# Swap by swap: a minibinder against a Planctomycetota cupin

The surface this binder covered combines an exposed strand near the target's N-terminus, where hydrophobic and charged side chains sit side by side, with a C-terminal stretch carrying aromatic and acidic residues. The target is a cupin from Planctomycetota, possibly one domain of a larger protein, and the binder is a 63-residue minibinder with three helices. All structures and outcomes here were computed, and none was measured at the bench.

Target sequence: MKQKNLSEAAAMENPPDVIRKTLAYNDEAMLCYFELKKGAQIPLHNHRASQIGYLVSGHARFIAEKPEDEFEVKAGDSYVLDPYVKHGTTALEDSVYIEVFTPSRDEYKDF

Starting binder: NDEDEEIDFNDPKIKQLIRDIRAAGKKSPRGAVTPAIIKRVVEENGLSKYENRLKRIMLRQPQ

Here is the predicted structure of the unmutated complex.
Amino acid sequence: MKQKNLSEAAAMENPPDVIRKTLAYNDEAMLCYFELKKGAQIPLHNHRASQIGYLVSGHARFIAEKPEDEFEVKAGDSYVLDPYVKHGTTALEDSVYIEVFTPSRDEYKDF
Amino acid sequence: NDEDEEIDFNDPKIKQLIRDIRAAGKKSPRGAVTPAIIKRVVEENGLSKYENRLKRIMLRQPQ
């Protein structure tokens, strides 16, 4: 296993203003870095992988299928989303966060 | 679903194409690969038949 600096990771931008970098993974877990400009939106979706995150900087709202399940995160906050929970994200400020997926998300693996 | 060409990721031309896409992304204003960058690079290399599959694989949105 070898380390990778953030500057070496390929950046993928889609949708606009949402940048993802895949930092490290094996079959069991994957670490990703996300950078969202203020106002950027990741629409509601779900996936098999459980998702554990930490907001490094900024302020974001996690949107949910039901409004009462929505929550905001700010720098220093952590969160977990269970498998298949529908969620999205709106950046209320320029935001940087890291997320771990378990198991690894094949669609985010390097080629 | 079947309109995309299958990709041989062991093919040296495909490996080089992906490296070229990543390099173009790194030189972009935001340092990132975008759908437009993938389109441009595959066209420049005469490999446009792989455009949609490369966009899907490299830029896959959350599901």

At the start, the binder's loop from Arg30 to Val33 lay against target Ala11, Met12, Glu13 and Ile19. The end of its third helix met target Met12, Asn14, Arg20 and Phe111, and its tail ran on toward target His45. In each round, a script made one or more swaps in the current lead, the best binder so far.

## Round 1

Arg22→Leu + Gln61→Pro scored above the starting design and became the current lead. In the first helix, arginine had rested on target Ala10, whereas leucine only grazed Ala10 and Met12. In the tail, Gln61's hydrogen bond to target Asn14 gave way to a backbone hydrogen bond between Pro61 and target Tyr108. Binder Ile18 also gained contact with target Phe111, and binder Gln63 a backbone hydrogen bond to target Arg105. A repositioned tail may have helped, but neither swap can be credited alone.

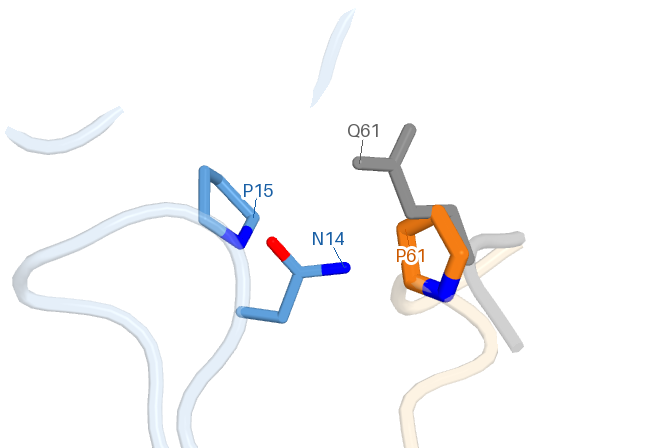
Gln61→Pro, with the old side chain in gray, the new one in orange, and target Asn14 and Pro15 in blue. These views use one predicted model apiece and draw its polar contacts as dashes; a bond that most other predictions lack is treated as absent in the text.

## Round 2

Arg30→Lys + Ile57→Leu + Met58→Leu scored below the current lead. Loop residue Arg30 had formed salt bridges with target Glu13, Asp17 and Glu35 while lying against Ile19 and Lys37. Lysine kept only the Glu13 and Asp17 interactions, and binder Ala32 also lost touch with target Ile19. Both new leucines in the third helix still reached target Phe111. Suspicion therefore falls on losing arginine's broad, flat guanidinium group, though that swap was not isolated.

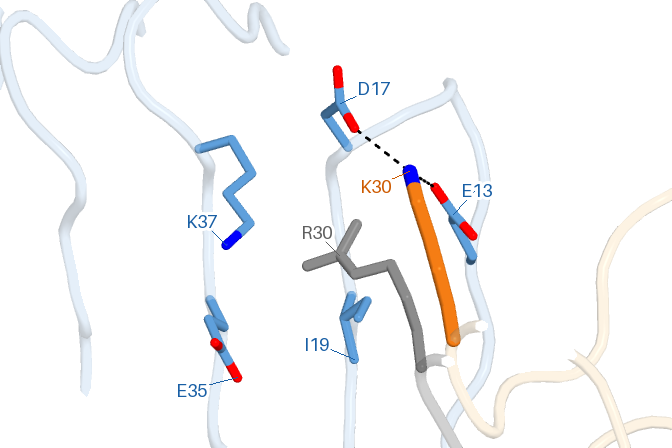
Arg30→Lys beside target Glu13, Asp17, Ile19, Glu35 and Lys37.

## Round 3

With Ile57→Thr + Met58→Phe + Gln63→Thr, the design was expected to be a weaker binder and was dropped. The smaller, polar Thr57 lost isoleucine's contact with target Phe111, and Thr63 lost the tail's backbone hydrogen bond to target Arg105. Phe58 spread across target Met12, Asp110 and Phe111, but if that helped, it was not enough.

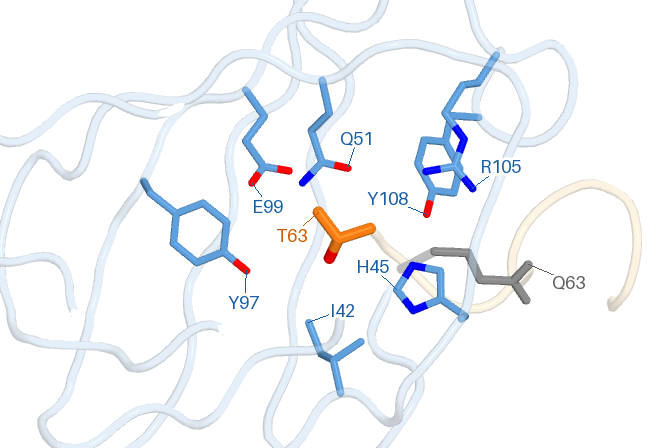
Gln63→Thr amid target residues including His45, Arg105 and Tyr108.

## Round 4

Val33→Asn scored far below the current lead. This loop valine had made backbone-to-backbone hydrogen bonds with target Ala11 and Glu13, its side chain resting on Met12. With asparagine, the binder could no longer be placed reliably on the target. Valine is hydrophobic and favors an extended backbone, so it probably both covered the methionine and held the loop in shape for pairing. Asparagine is poorly suited to either job.

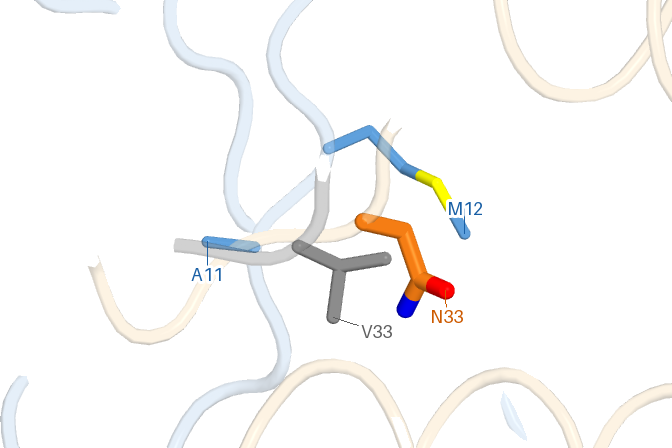
Val33→Asn next to target Ala11 and Met12.

## Round 5

Leu59→Glu + Pro61→Arg + Gln63→Glu was expected to give a much weaker binder. Leu59, at the end of the third helix, had covered target Met12 and Asn14, while the two tail residues made backbone hydrogen bonds to target Tyr108 and Arg105. The variant had no dependable binding geometry to inspect. A charge against the target's methionine is a plausible cause, but three charges arrived together.

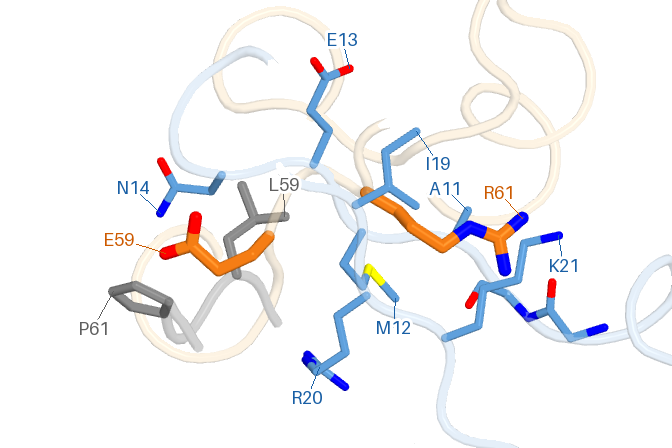
Leu59→Glu and Pro61→Arg, with the variant overlaid on the earlier design's pose, near target Met12, Glu13, Asn14 and Arg20.

## Round 6

Thr34→Ala + Leu59→Ile + Pro62→Lys scored below the current lead. Loop position 34 still only brushed target Glu13, and Ile59 kept leucine's contacts. In the tail, Pro62 had sat against target Val18, Phe34 and Ile42. Lysine traded Val18 for target Tyr97 and formed a salt bridge with Glu99. That ion pair may not have repaid the cost of bringing a charge among hydrophobic residues, although the other swaps could also have contributed.

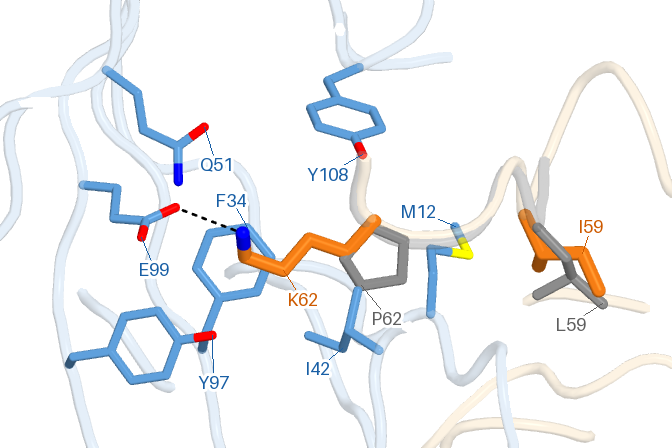
Pro62→Lys and Leu59→Ile with target residues including Met12, Phe34, Ile42, Tyr97 and Glu99.

## Round 7

The variant carrying Asn10→Asp + Leu22→Arg + Ser48→Glu was expected to be a weaker binder. Binder positions 10 and 48 had no lasting contact with the target before or after. The restored Arg22 skimmed target Ala10 and Met12, as leucine had, along with Asp110 and Phe111. Such faint contacts do not explain the result.

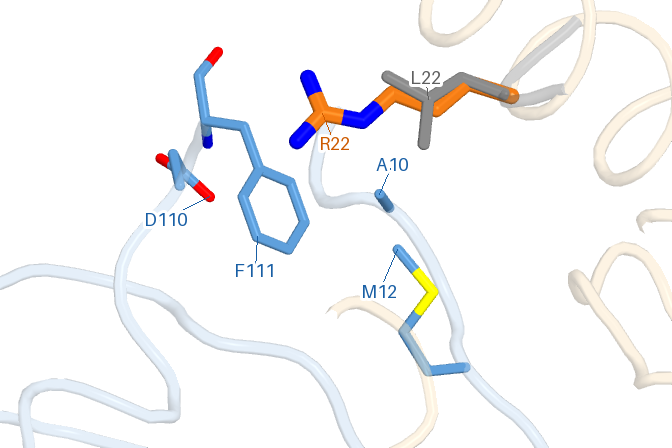
Leu22→Arg near target Ala10, Met12, Asp110 and Phe111.

## Round 8

Arg60→Gly scored above the current lead and was carried forward. At the start of the tail, arginine had leaned on target Glu107 and Tyr108, which glycine hardly reached. Its neighbors shifted: binder Pro61 now met target Glu107, and binder Pro62 left target Ile42 for His45, gaining a backbone hydrogen bond to Arg105. Binder Leu59 lost its hydrogen bond to target Asn14. Glycine allows backbone angles that other residues resist, and probably let the tail settle more comfortably.

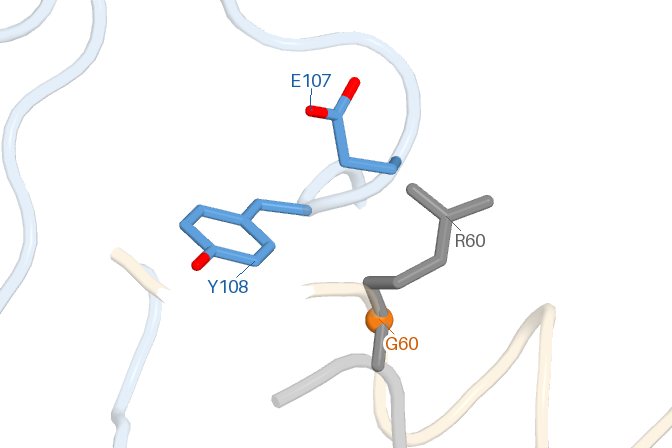
Arg60→Gly beside target Glu107 and Tyr108.

## Round 9

Arg30→Gln was expected to make a weaker binder. Arginine had paired with target Glu13 and Asp17 and lain against Ile19 and Lys37, whereas glutamine made only glancing contact with all four. Binder Gln63 also lost backbone hydrogen bonds to target Gln51 and His87. This single swap suggests that arginine's charge and reach outweighed any repulsion from the target's nearby Lys37.

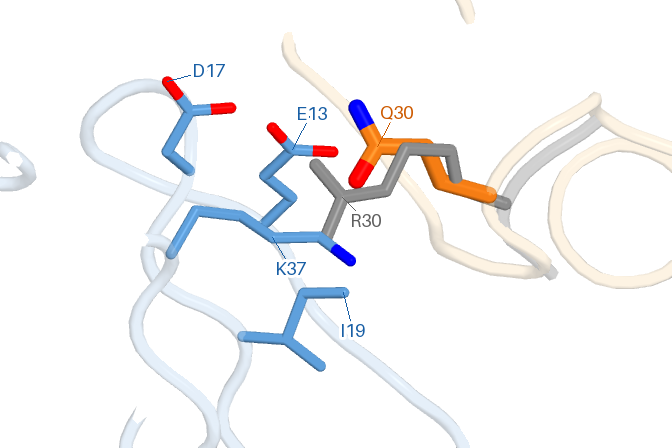
Arg30→Gln with target Glu13, Asp17, Ile19 and Lys37.

## Round 10

Pro35→Glu + Pro61→Ile + Pro62→His scored below the current lead. In the second helix, Glu35 lost proline's contact with target Asn14. Ile61 now touched that asparagine, but His62 found no steady partner, and the tail gave up backbone hydrogen bonds to target His47, Arg105 and Tyr108. Removing three prolines may have loosened the backbone, though their separate effects cannot be told apart.

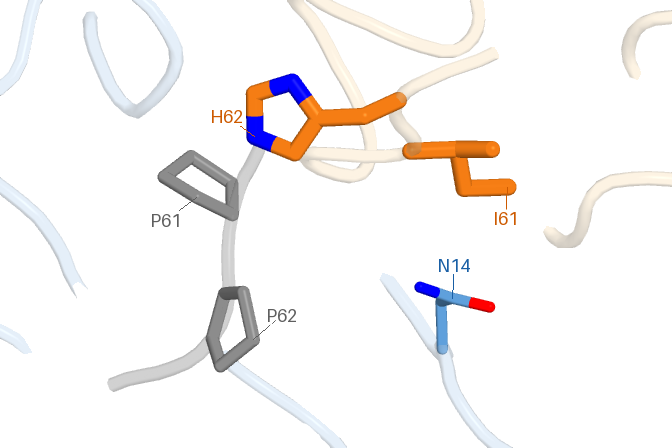
Pro62→His and Pro61→Ile near target Asn14, with the old binder overlaid on the new pose.

## Round 11

With Glu3→Asn + Ile7→Val + Thr34→Ser, the design was expected to be a stronger binder, and it became the current lead. Binder positions 3 and 7, in the N-terminal loop, made no stable target contact in either form. Thr34 had pressed against target Glu13, while serine, one methyl group smaller, only brushed it. Binder Arg30 lost its salt bridge to target Asp17, and binder Gln63 its hydrogen bond to target Gln51. No new contact accounts for the gain, though less crowding beside Glu13 is a possibility.

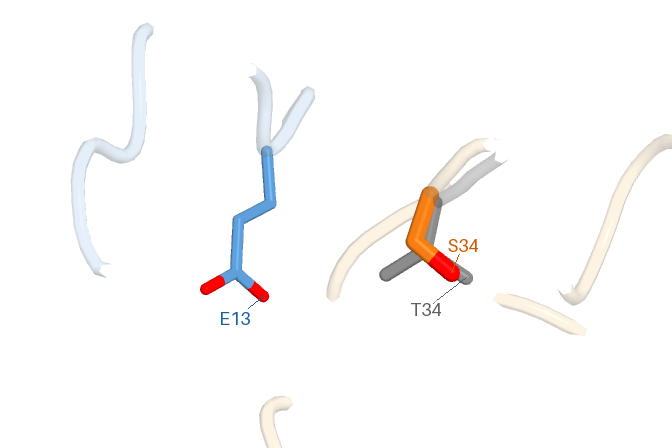
Thr34→Ser next to target Glu13.

## Round 12

Leu22→Tyr + Arg30→Asp + Ala32→Gln scored far below the current lead, and no trustworthy complex emerged. Aspartate put a negative charge where arginine had paired with target Glu13. Glutamine added bulk where alanine had fitted against target Ala11 and Ile19, and tyrosine enlarged a side chain near target Ala10 and Met12. Repulsion and crowding are both reasonable explanations, and neither was tested alone.

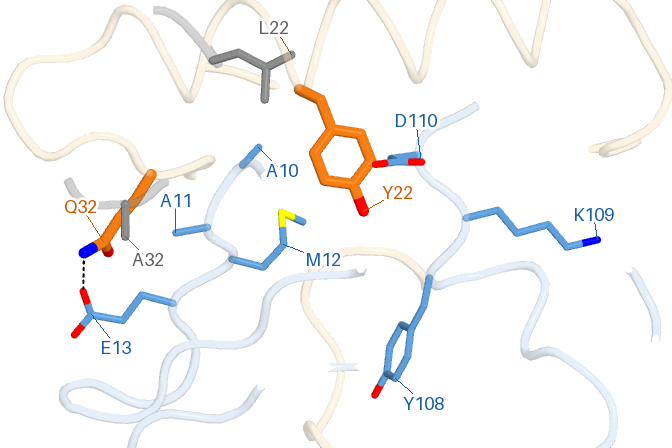
Ala32→Gln and Leu22→Tyr with target Ala10 through Glu13 and Tyr108 through Asp110.

## Round 13

Asn10→Lys + Ile37→Val + Pro61→Ile scored above the current lead and replaced it. Binder positions 10, in a loop, and 37, in the second helix, remained without steady target contacts. Ile61 gave up proline's contact with target Glu107 and its hydrogen bond to Tyr108, and just grazed Asn14. Binder Met58 and Leu59 also lost backbone hydrogen bonds to target Arg20. These losses do not explain the improvement, which might reflect changes in the binder's own fold or charge.

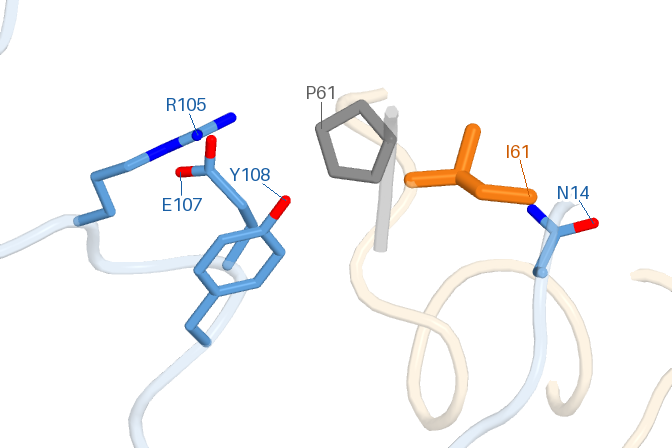
Pro61→Ile among target Asn14, Arg105, Glu107 and Tyr108.

## Round 14

Ser34→Thr + Ile57→Phe was expected to yield a much weaker binder. Threonine again pressed on target Glu13. Phe57 did not stack on target Phe111, where isoleucine had sat, and only skimmed Glu107 and Lys109. Binder Ile18 lost its hold on Phe111 too. The disrupted hydrophobic cluster looked costly, but this round could not separate the two swaps.

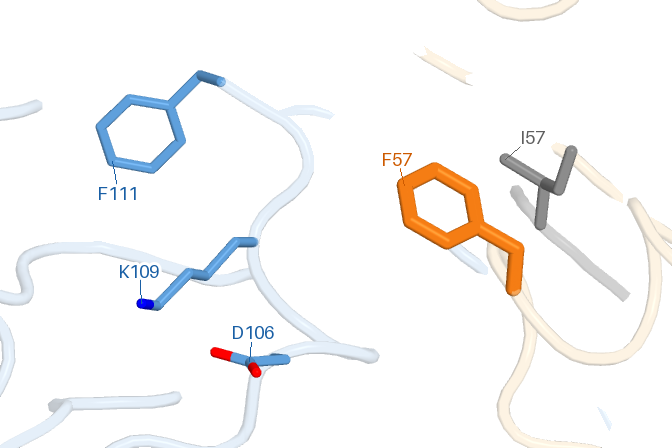
Ile57→Phe near target Asp106, Lys109 and Phe111.

## Round 15

Ser34→Thr on its own scored far below the current lead, so serine stayed. Threonine restored the closer contact with target Glu13, and binder Ile61 settled against target Asn14, yet more contact did not mean a better design. The previous round's drop therefore need not have come from Phe57. Threonine's branched side chain may have strained the backbone pairing next door at binder Val33. Earlier leads had carried threonine, however, so the size of the penalty may depend on the surrounding sequence.

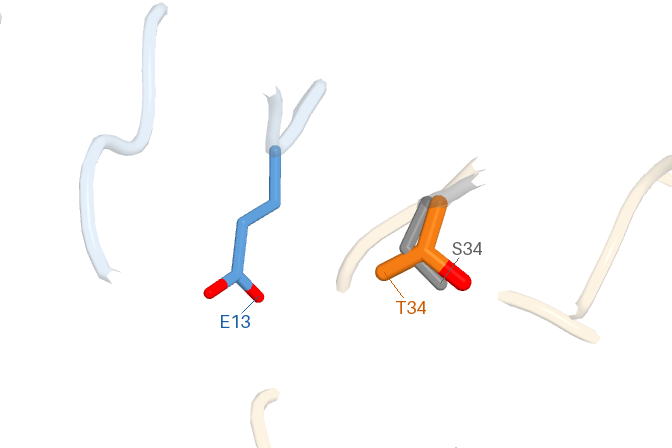
Ser34→Thr beside target Glu13.

## Round 16

With Val33→Ser + Leu59→Met + Ile61→Tyr, the design was expected to be a far weaker binder. Val33 and Leu59 had both rested on target Met12, while Ile61 lay lightly against target Asn14. The variant took up no reliable position on the target. The result echoes round 4, where another polar residue replaced Val33, although methionine and tyrosine may share the blame.

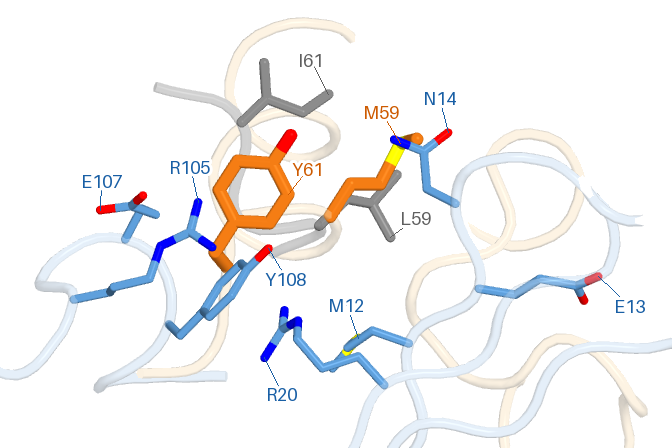
Ile61→Tyr and Leu59→Met, with the variant overlaid on the earlier design's pose, near target Met12, Asn14, Arg20 and Tyr108.

## The best design

The lead from round 13 was the best overall, scoring far above the start with a confidently predicted interface. It carried Glu3→Asn + Ile7→Val + Asn10→Lys + Arg22→Leu + Thr34→Ser + Ile37→Val + Arg60→Gly + Gln61→Ile.

Final binder: NDNDEEVDFKDPKIKQLIRDILAAGKKSPRGAVSPAVIKRVVEENGLSKYENRLKRIMLGIPQ

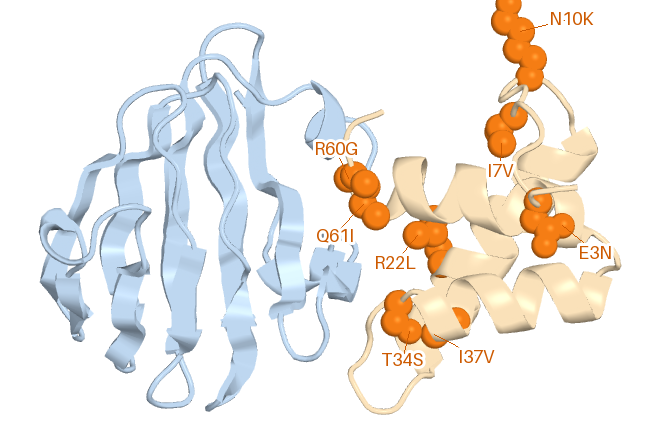
The whole final complex, with the target in pale blue, the binder in pale orange, and side chains that differ from the start as orange spheres.

## What this target wants

The predictions favor a binder loop that pairs its backbone with target Ala11 and Glu13. That loop did best with valine at 33 against target Met12, a small alanine at 32 against target Ala11 and Ile19, serine at 34, and arginine at 30 to reach both target Glu13 and Ile19. Single swaps support the choices at 30, 33 and 34.

They also favor nonaromatic hydrophobic side chains over target Met12 and Phe111, supplied by binder Ile18, Ile57, Met58 and Leu59, although this rests on contacts and combined swaps. Glycine suited binder position 60, where the helix gives way to the tail. The tail's own contacts came and went, and were a poor guide to the outcome.

The changes to avoid, as modelled, are a polar residue at binder position 33, threonine at 34, and the loss of Arg30. Extra bulk at 32 and a charge at 59 also deserve caution, though each was tried only alongside other swaps.